# Substitutions in a nanobody against a bacterial VOC family protein

The starting design is a nanobody modelled against several strands and nearby loops of its target, a bacterial VOC family protein. All structures and binding effects here are computed, and none is measured.

Target: MSEPYKPDGFTRVTPFLTVAGAKNLLDFLTLVFDAEVIDRTEKPDGTLSYAALRIGDGNVELAEANERFGPMNSAVHIYVPDVDQTHKRAIENGGVQIHEPMEMDYGERGSAIRDPQGNHWYIATYRRA

Starting nanobody: DVQLQESGGGSVQAGGSLTLSCTASGLTSSYNLMGWYRQAPGKERELIATIYDDGRAGYKDSVQGRFIITRDNTGDNTKSTVTLQMNRLKPEDTAVYYCNTIDRNDTPETWGQGTRVTVSS

Structure prediction before any mutation:
């Protein structure tokens, strides 16, 4: 048998988010996108030095920024079953609306929010079979 | 500070068309999201169409398929012209129409005077 080159449950590309407030972002992703924690490492002082989260069929990794690896803001496009519901949950959990759900001229219903750590999330429901 | 000026409003009969124009100046970001809002008598101001710098557009269900938002960012990054082509107008489209930035970082506190659209039966 050949050895796999990547872990089960990971795709070839995984976003890695380095932020100030990684524990808060983890909570946001859990509450808004139904993220599941699959790996977690904390320093003795409680700092989240690493986490891997599963969201549907994909993954996100995140870590607390520090002096050597400063915070970075990212933009992520995420497909969800119901953008209206997910957008509402984002606003209820500390997200800031960029725009409400709308019918986009490229074939999806989409909204945009900024999470509490400053990342932009383009949330969409695709409407084609 | 962002400066906004709307124009192109008027009166038309149902089924008619109008083209609204907005000039925006004082823009500070290379990825400015712009939009058209409207406020019908007795109602809250609502966002009805959005457009990114690259021309990607989004529409509220009530105007999808009838309205077309376009944008021209000629010159430096401090000015933009945003257009709303309104087709197959209905009496319920009667409102004052406003343009503005849709803030990803800062919310502008300023609105233009708007441009009035009246659609009669």
């Amino acid at each position: 048998m050949s050895e796999p080159y990547k872990p089960d449950g990971f795709t070839r590309v995984t976003p890695f988010l380095t932020v100030a407030g990684a524990k808060n972002l983890l909570d946001f992703l859990t509450l808004v996108f139904d993220a599941e924690v699959i790996d977690r490492t904390e320093k003795p002082d409680g700092t989240l030095s690493y986490a891997a989260l599963r969201i549907g069929d994909g993954n996100v990794e995140l870590a607390e920024a520090n002096e050597r690896f400063g915070p970075m803001n990212s933009a992520v496009h995420i497909y969800v079953p119901d953008v209206d519901q997910t957008h509402k949950r984002a606003i209820e959990n500390g997200g800031v609306q960029i725009h409400e759900p709308m019918e986009m001229d490229y074939g999806e219903r989409g909204s945009a929010i900024r999470d509490p750590q400053g990342n932009h999330w383009y949330i969409a429901t695709y409407r084609r079979a | 500070d962002v400066q906004l000026q709307e124009s192109g409003g008027g009166s038309v009969q149902a089924g008619g068309s109008l083209t609204l124009s907005c000039t925006a100046s004082g823009l500070t970001s290379s990825y400015n999201l712009m939009g058209w809002y409207r406020q019908a008598p007795g109602k809250e101001r609502e966002l009805i169409a959005t457009i990114y710098d690259d021309g990607r557009a989004g529409y509220k269900d009530s105007v999808q398929g009838r309205f077309i938002i376009t944008r021209d960012n000629t010159g430096d990054n401090t000015k933009s012209t945003v257009t709303l082509q309104m087709n197959r107008l209905k009496p319920e489209d009667t409102a004052v129409y406003y343009c503005n930035t849709i803030d990803r970082n800062d919310t502008p506190e300023t609105w233009g005077q708007g441009t009035r659209v009246t659609v009669s039966s």

Numbering is sequential along each chain, without an antibody scheme. In the binder's CDR2, Ala57 and Tyr59 form backbone hydrogen bonds with target Asp105 and Glu103, while Tyr52 hydrogen-bonds to target His99. Binder Leu47 and Thr50 rest on target Met102, and CDR3 lies against target Ile98, Arg114 and His120. Each variant is compared with its parent, the best design so far.

## 1. Ala57Phe

Binder Ala57 pairs its backbone with that of target Asp105. Is Ala57Phe likely to strengthen binding?

No, it probably weakens it greatly, and the parent stays. The variant has no reliable placement on the target. A bulky ring may not fit where the two backbones approach so closely.

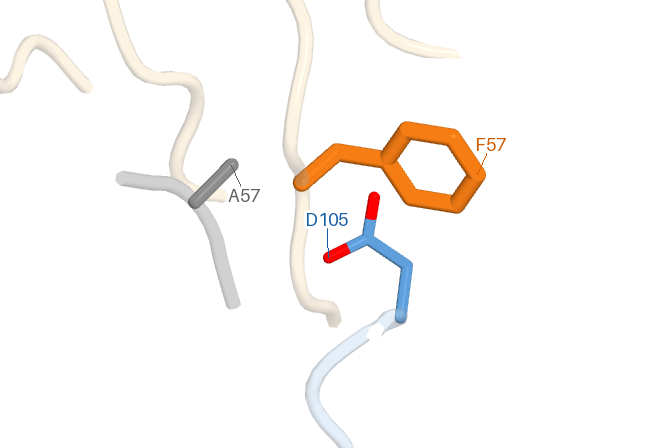
Ala57Phe beside target Asp105, with the old side chain gray, the new one orange and the target's residues blue. Throughout, dashed lines are the polar contacts of just the one model drawn; the description keeps to bonds found in a majority of the models.

## 2. Leu33Ser/Arg56Gln/Asp103Asn

Binder Leu33 rests on target His99, Arg56 lies against target Tyr106, and Asp103 grazes target Gln97. What does Leu33Ser/Arg56Gln/Asp103Asn do to predicted affinity?

It reduces it sharply, so the parent is kept. No convincing complex forms in the model. Shortening two packing side chains may remove needed support, but the three effects cannot be separated.

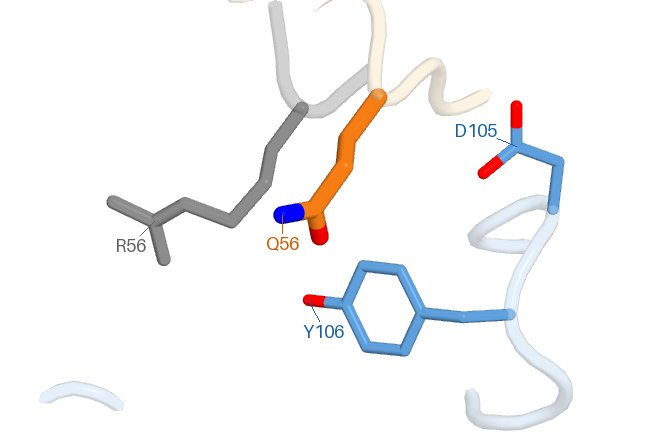
Arg56Gln with target Asp105 and Tyr106.

## 3. Ile102Leu/Thr107Leu/Glu109Gln

In the binder's CDR3, Ile102 sits against target Ile98, while Thr107 and Glu109 make no lasting contact. Does Ile102Leu/Thr107Leu/Glu109Gln weaken or strengthen the modelled grip?

It strengthens it, and this variant becomes the parent. Leu102 only brushes target Ile98 and His99, and neither Leu107 nor Gln109 finds a steady partner. Binder Arg104 also loses its contacts with target Ile98, Arg114 and His120. These changes do not explain the gain.

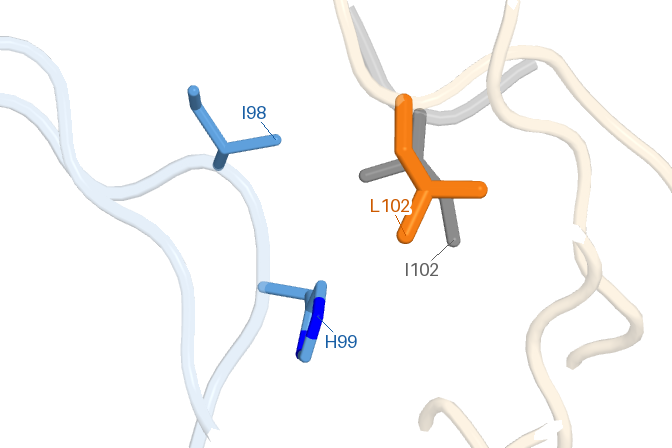
Ile102Leu with target Ile98 and His99.

## 4. Asp106Thr/Pro108Glu

Neither Asp106 nor Pro108 of the binder consistently touches the target. How does Asp106Thr/Pro108Glu stack up against the parent on predicted binding?

It comes out ahead, and both substitutions carry forward. Thr106 lightly touches target Arg114, while Glu108 has no regular partner. Elsewhere, binder Asn105 gains a backbone hydrogen bond to target Arg114, and binder Leu47 and Tyr52 gain packing against target Glu100 and His99, respectively. Replacing the proline or the aspartate may let CDR3 settle differently, though neither can be credited alone.

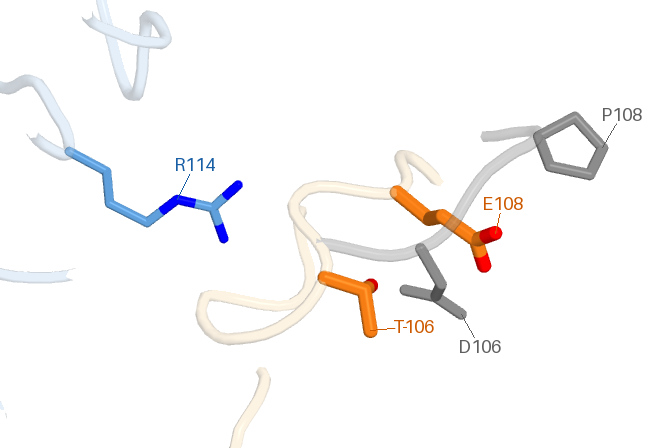
Asp106Thr/Pro108Glu with target Arg114.

## 5. Thr50Ser/Arg56Lys/Tyr59Trp

Binder Thr50 now just reaches target Met102, Arg56 lies against target Tyr106, and Tyr59 pairs backbones with target Glu103. Is Thr50Ser/Arg56Lys/Tyr59Trp likely to strengthen binding?

No, it probably weakens it, and the parent stands. Ser50 packs against target Met102, and Lys56 still meets target Tyr106. Trp59 keeps the backbone bond and spreads over target Glu103, Met104 and Asp105, while binder Arg104 gains a backbone hydrogen bond to target His120.

However, binder Tyr52 and Gln64 lose their packing against target His99 and Glu103, and binder Lys60 approaches the similarly charged target Arg109. These costs may outweigh the added contact.

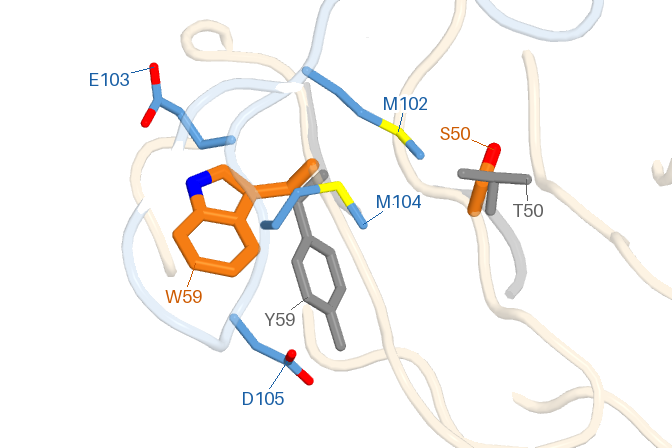
Tyr59Trp and Thr50Ser with target Met102, Glu103, Met104 and Asp105.

## 6. Leu33Gln/Tyr52Leu/Ala57Pro

Binder Leu33 and Tyr52 both lean on target His99. Tyr52 also hydrogen-bonds to it and touches target Tyr122, while binder Ala57 pairs with target Asp105. What does Leu33Gln/Tyr52Leu/Ala57Pro do to computed affinity?

It lowers it greatly, and none of the substitutions is kept. The binder's position becomes uncertain. Proline lacks the amide hydrogen used in backbone pairing, and leucine cannot reproduce tyrosine's side-chain hydrogen bonding. Either could contribute, as could the polar Gln33.

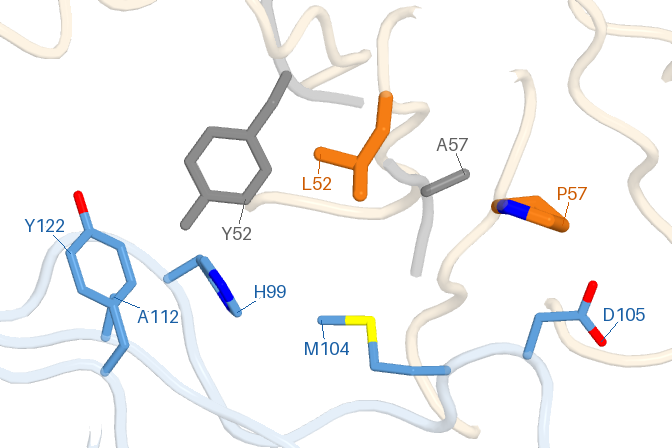
Ala57Pro and Tyr52Leu with target His99, Met104, Asp105, Ala112 and Tyr122.

## 7. Tyr52Leu/Tyr59Pro

Binder Tyr52 engages target His99 and Tyr122, and Tyr59 bonds to the backbone of target Glu103. Is Tyr52Leu/Tyr59Pro expected to weaken or strengthen the grip?

The prediction is a much weaker grip, so the parent remains. No dependable bound arrangement emerges. Proline plausibly disrupts the backbone pairing while leucine removes an aromatic contact, but this variant cannot apportion the loss.

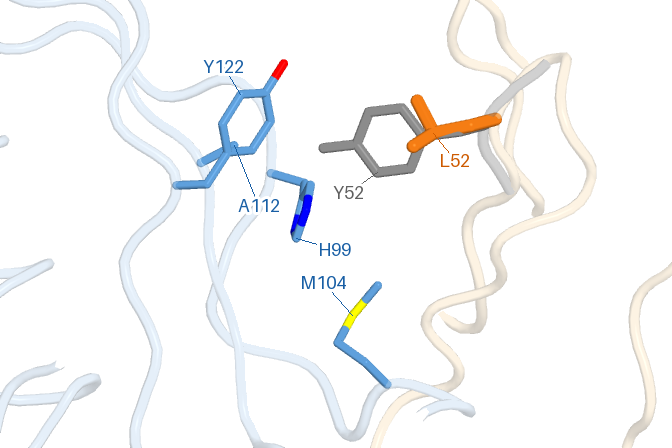
Tyr52Leu laid onto the parent's pose, with target His99, Met104, Ala112 and Tyr122.

## 8. Gly58Val

Binder Gly58 sits between the two backbone-pairing residues and skims target Met102, Glu103 and Met104. How does Gly58Val compare with the parent on predicted binding?

It falls far behind and is dropped. The model cannot place it with confidence. A branched side chain probably crowds the target here and holds the paired backbones apart.

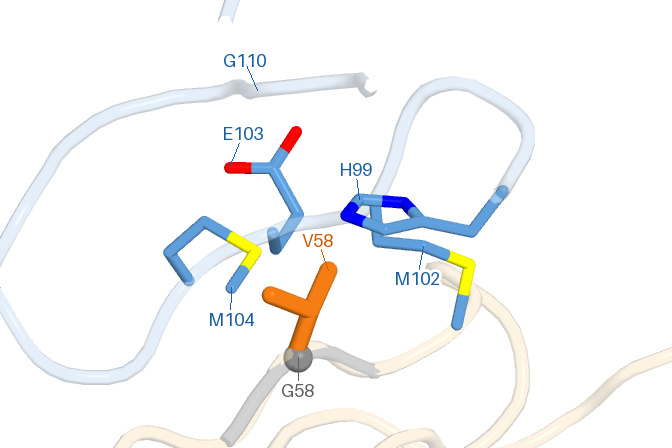
Gly58Val laid onto the parent's pose, with target His99, Met102, Glu103, Met104 and Gly110.

## 9. Tyr52Phe/Gly58Lys

Binder Tyr52 hydrogen-bonds to target His99 and rests against it and target Tyr122, while Gly58 lies close to target Met102 through Met104. Is Tyr52Phe/Gly58Lys likely to strengthen binding?

No, it probably weakens it severely, and the parent is unchanged. There is no trustworthy pose to inspect. Lysine may cause the same crowding as valine at binder position 58, so the cost of removing the Tyr52 hydroxyl remains unknown.

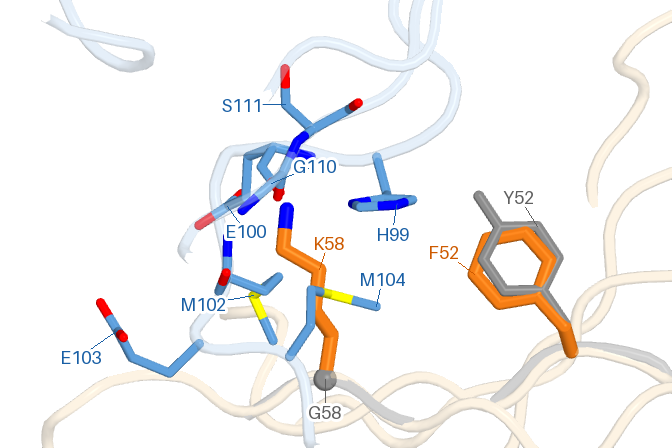
Tyr52Phe/Gly58Lys laid onto the parent's pose, with target residues including His99, Met102, Glu103 and Met104.

## 10. Arg56Met

Binder Arg56 lies against the ring of target Tyr106. What does Arg56Met do to predicted affinity?

It reduces it greatly, so arginine stays. Methionine still touches target Tyr106, but binder Tyr52 loses its packing against target His99. Simple contact is apparently not enough. Arginine's flat, positive tip may suit the aromatic ring and the neighbouring acidic target Asp105 better than a neutral chain does.

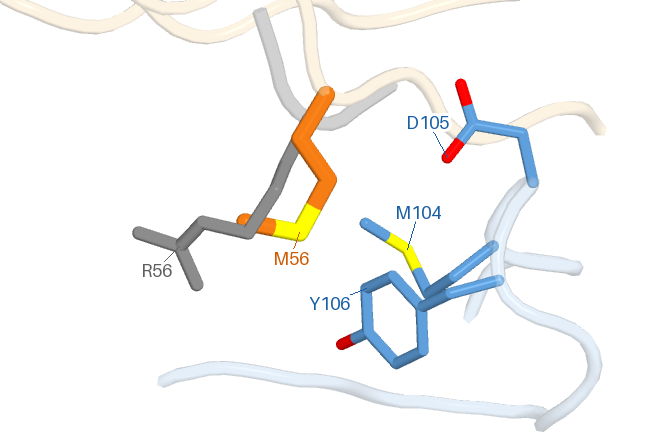
Arg56Met with target Met104, Asp105 and Tyr106.

## 11. Tyr59Arg

Binder Tyr59 holds target Glu103 through a bond between their backbones. Does Tyr59Arg loosen or tighten the modelled grip?

It loosens it, and tyrosine is retained. Arg59 makes the same backbone bond, so the contacts leave the loss unexplained. Tyrosine may help steady this stretch of the binder.

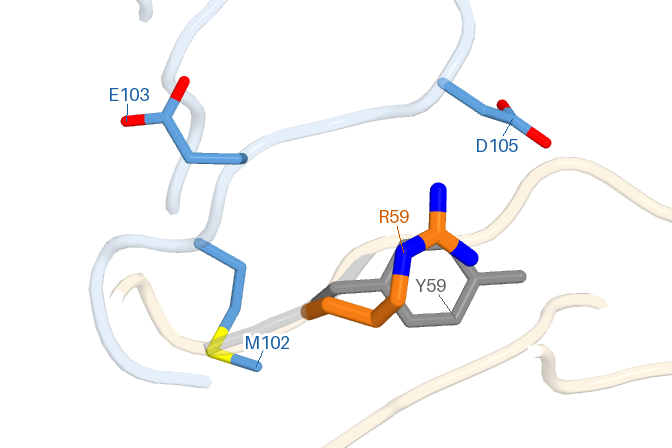
Tyr59Arg with target Met102, Glu103 and Asp105.

## 12. Leu102Ile

Binder Leu102 makes only glancing contact with target Ile98. How does Leu102Ile, which restores the starting residue, stack up on predicted binding?

It is roughly level with the parent, which keeps its leucine. Ile102 brushes target Gln97 and Ile98. Either isomer seems acceptable, suggesting that the gain in variant 3 owes more to its other substitutions, although the surrounding loop has since changed.

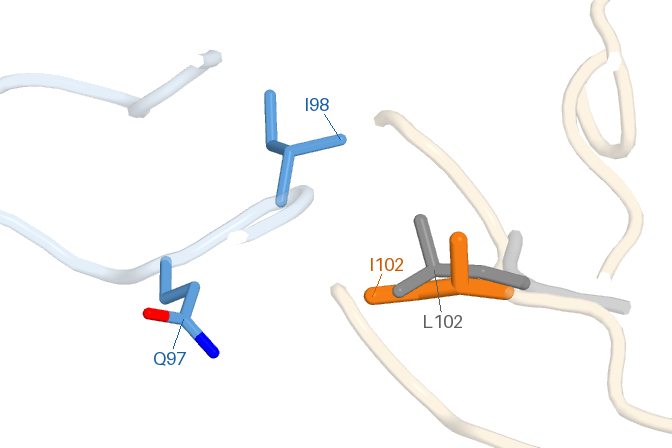
Leu102Ile with target Gln97 and Ile98.

## 13. Leu107Phe

In the current parent, binder Leu107 nestles against target Val96 and Arg114. Is Leu107Phe likely to strengthen binding?

No, it probably weakens it, and leucine stays. Phe107 keeps both partners and adds target Ile98, against which binder Leu102 now packs too. The extra contact does not account for the decline; perhaps the rigid ring fits less comfortably than leucine.

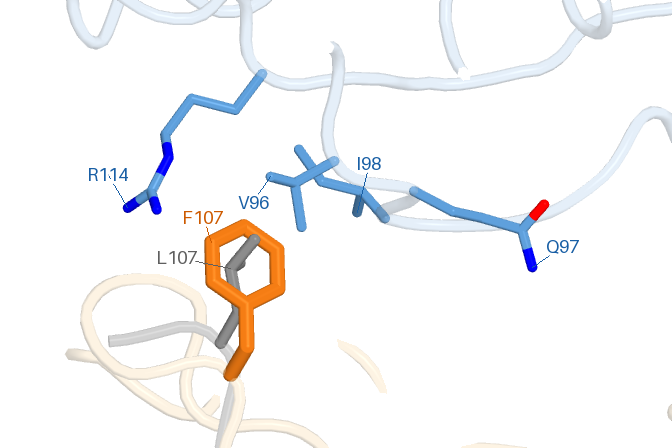
Leu107Phe with target Val96, Gln97, Ile98 and Arg114.

## 14. Arg104Leu

Binder Arg104 rests against target His120 in the parent. What does Arg104Leu do to computed affinity?

It raises it, and this variant becomes the parent. Leu104 only grazes target Ile98 and His120, and binder Asn105 loses its backbone hydrogen bond to target Arg114, so the contacts offer no clear explanation. Removing a positive charge from the neighbourhood of target Arg114 may help, as may a less flexible, nonpolar side chain beside target Ile98.

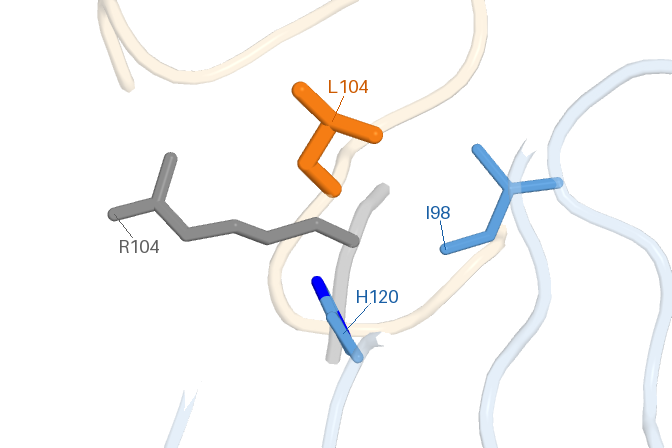
Arg104Leu with target Ile98 and His120.

## 15. Tyr52Leu

Binder Tyr52 hydrogen-bonds to target His99 and presses against both it and target Tyr122. Does Tyr52Leu alone weaken or strengthen the predicted grip?

It weakens it greatly, and the parent is kept. Leu52 makes no persistent contact with the target, probably because it lacks both the reach of the ring and the hydroxyl. This substitution could by itself explain the losses in variants 6 and 7, leaving the cost of their prolines uncertain.

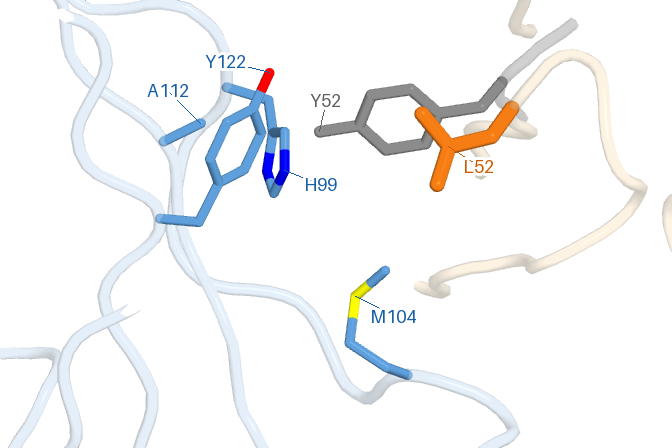
Tyr52Leu with target His99, Met104, Ala112 and Tyr122.

## Which design comes out best?

Variant 14 does, with a confidently modelled interface and far better predicted binding than the start. It carries Ile102Leu/Arg104Leu/Asp106Thr/Thr107Leu/Pro108Glu/Glu109Gln, all in CDR3.

Final nanobody: DVQLQESGGGSVQAGGSLTLSCTASGLTSSYNLMGWYRQAPGKERELIATIYDDGRAGYKDSVQGRFIITRDNTGDNTKSTVTLQMNRLKPEDTAVYYCNTLDLNTLEQTWGQGTRVTVSS

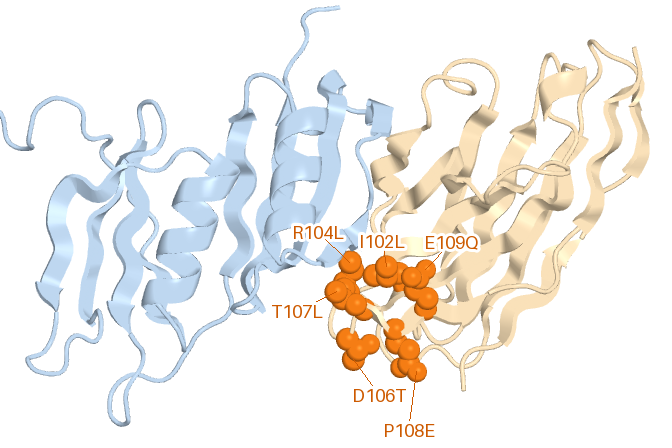
The whole final complex, with the target pale blue, the binder pale orange and the side chains that differ from the start as orange spheres.

## What does this target want from a binder?

The predictions favor an intact CDR2 whose backbone pairs with target Glu103 and Asp105. On the binder, that means a small Ala57, a glycine at 58 and preferably tyrosine at 59. They also favor Tyr52 against target His99 and Tyr122, and Arg56 against target Tyr106.

Around this core, binder Leu33 covers target His99, and Leu47 and Thr50 cover target Met102. The final model also has a hydrogen bond from binder Tyr31 to target Tyr122, and salt bridges from binder Lys60 and Asp61 to target Glu100 and Arg109, respectively. None of these supporting positions is tested alone.

CDR3 offers room for change. There the predictions favor medium-sized aliphatic side chains: leucine or isoleucine at 102, leucine at 104, and leucine at 107 against target Val96 and Arg114. They argue against bulk at binder positions 57 and 58, leucine at 52, methionine at 56, arginine at 59 and phenylalanine at 107. On this surface, a larger side chain can add contacts and still lower predicted affinity.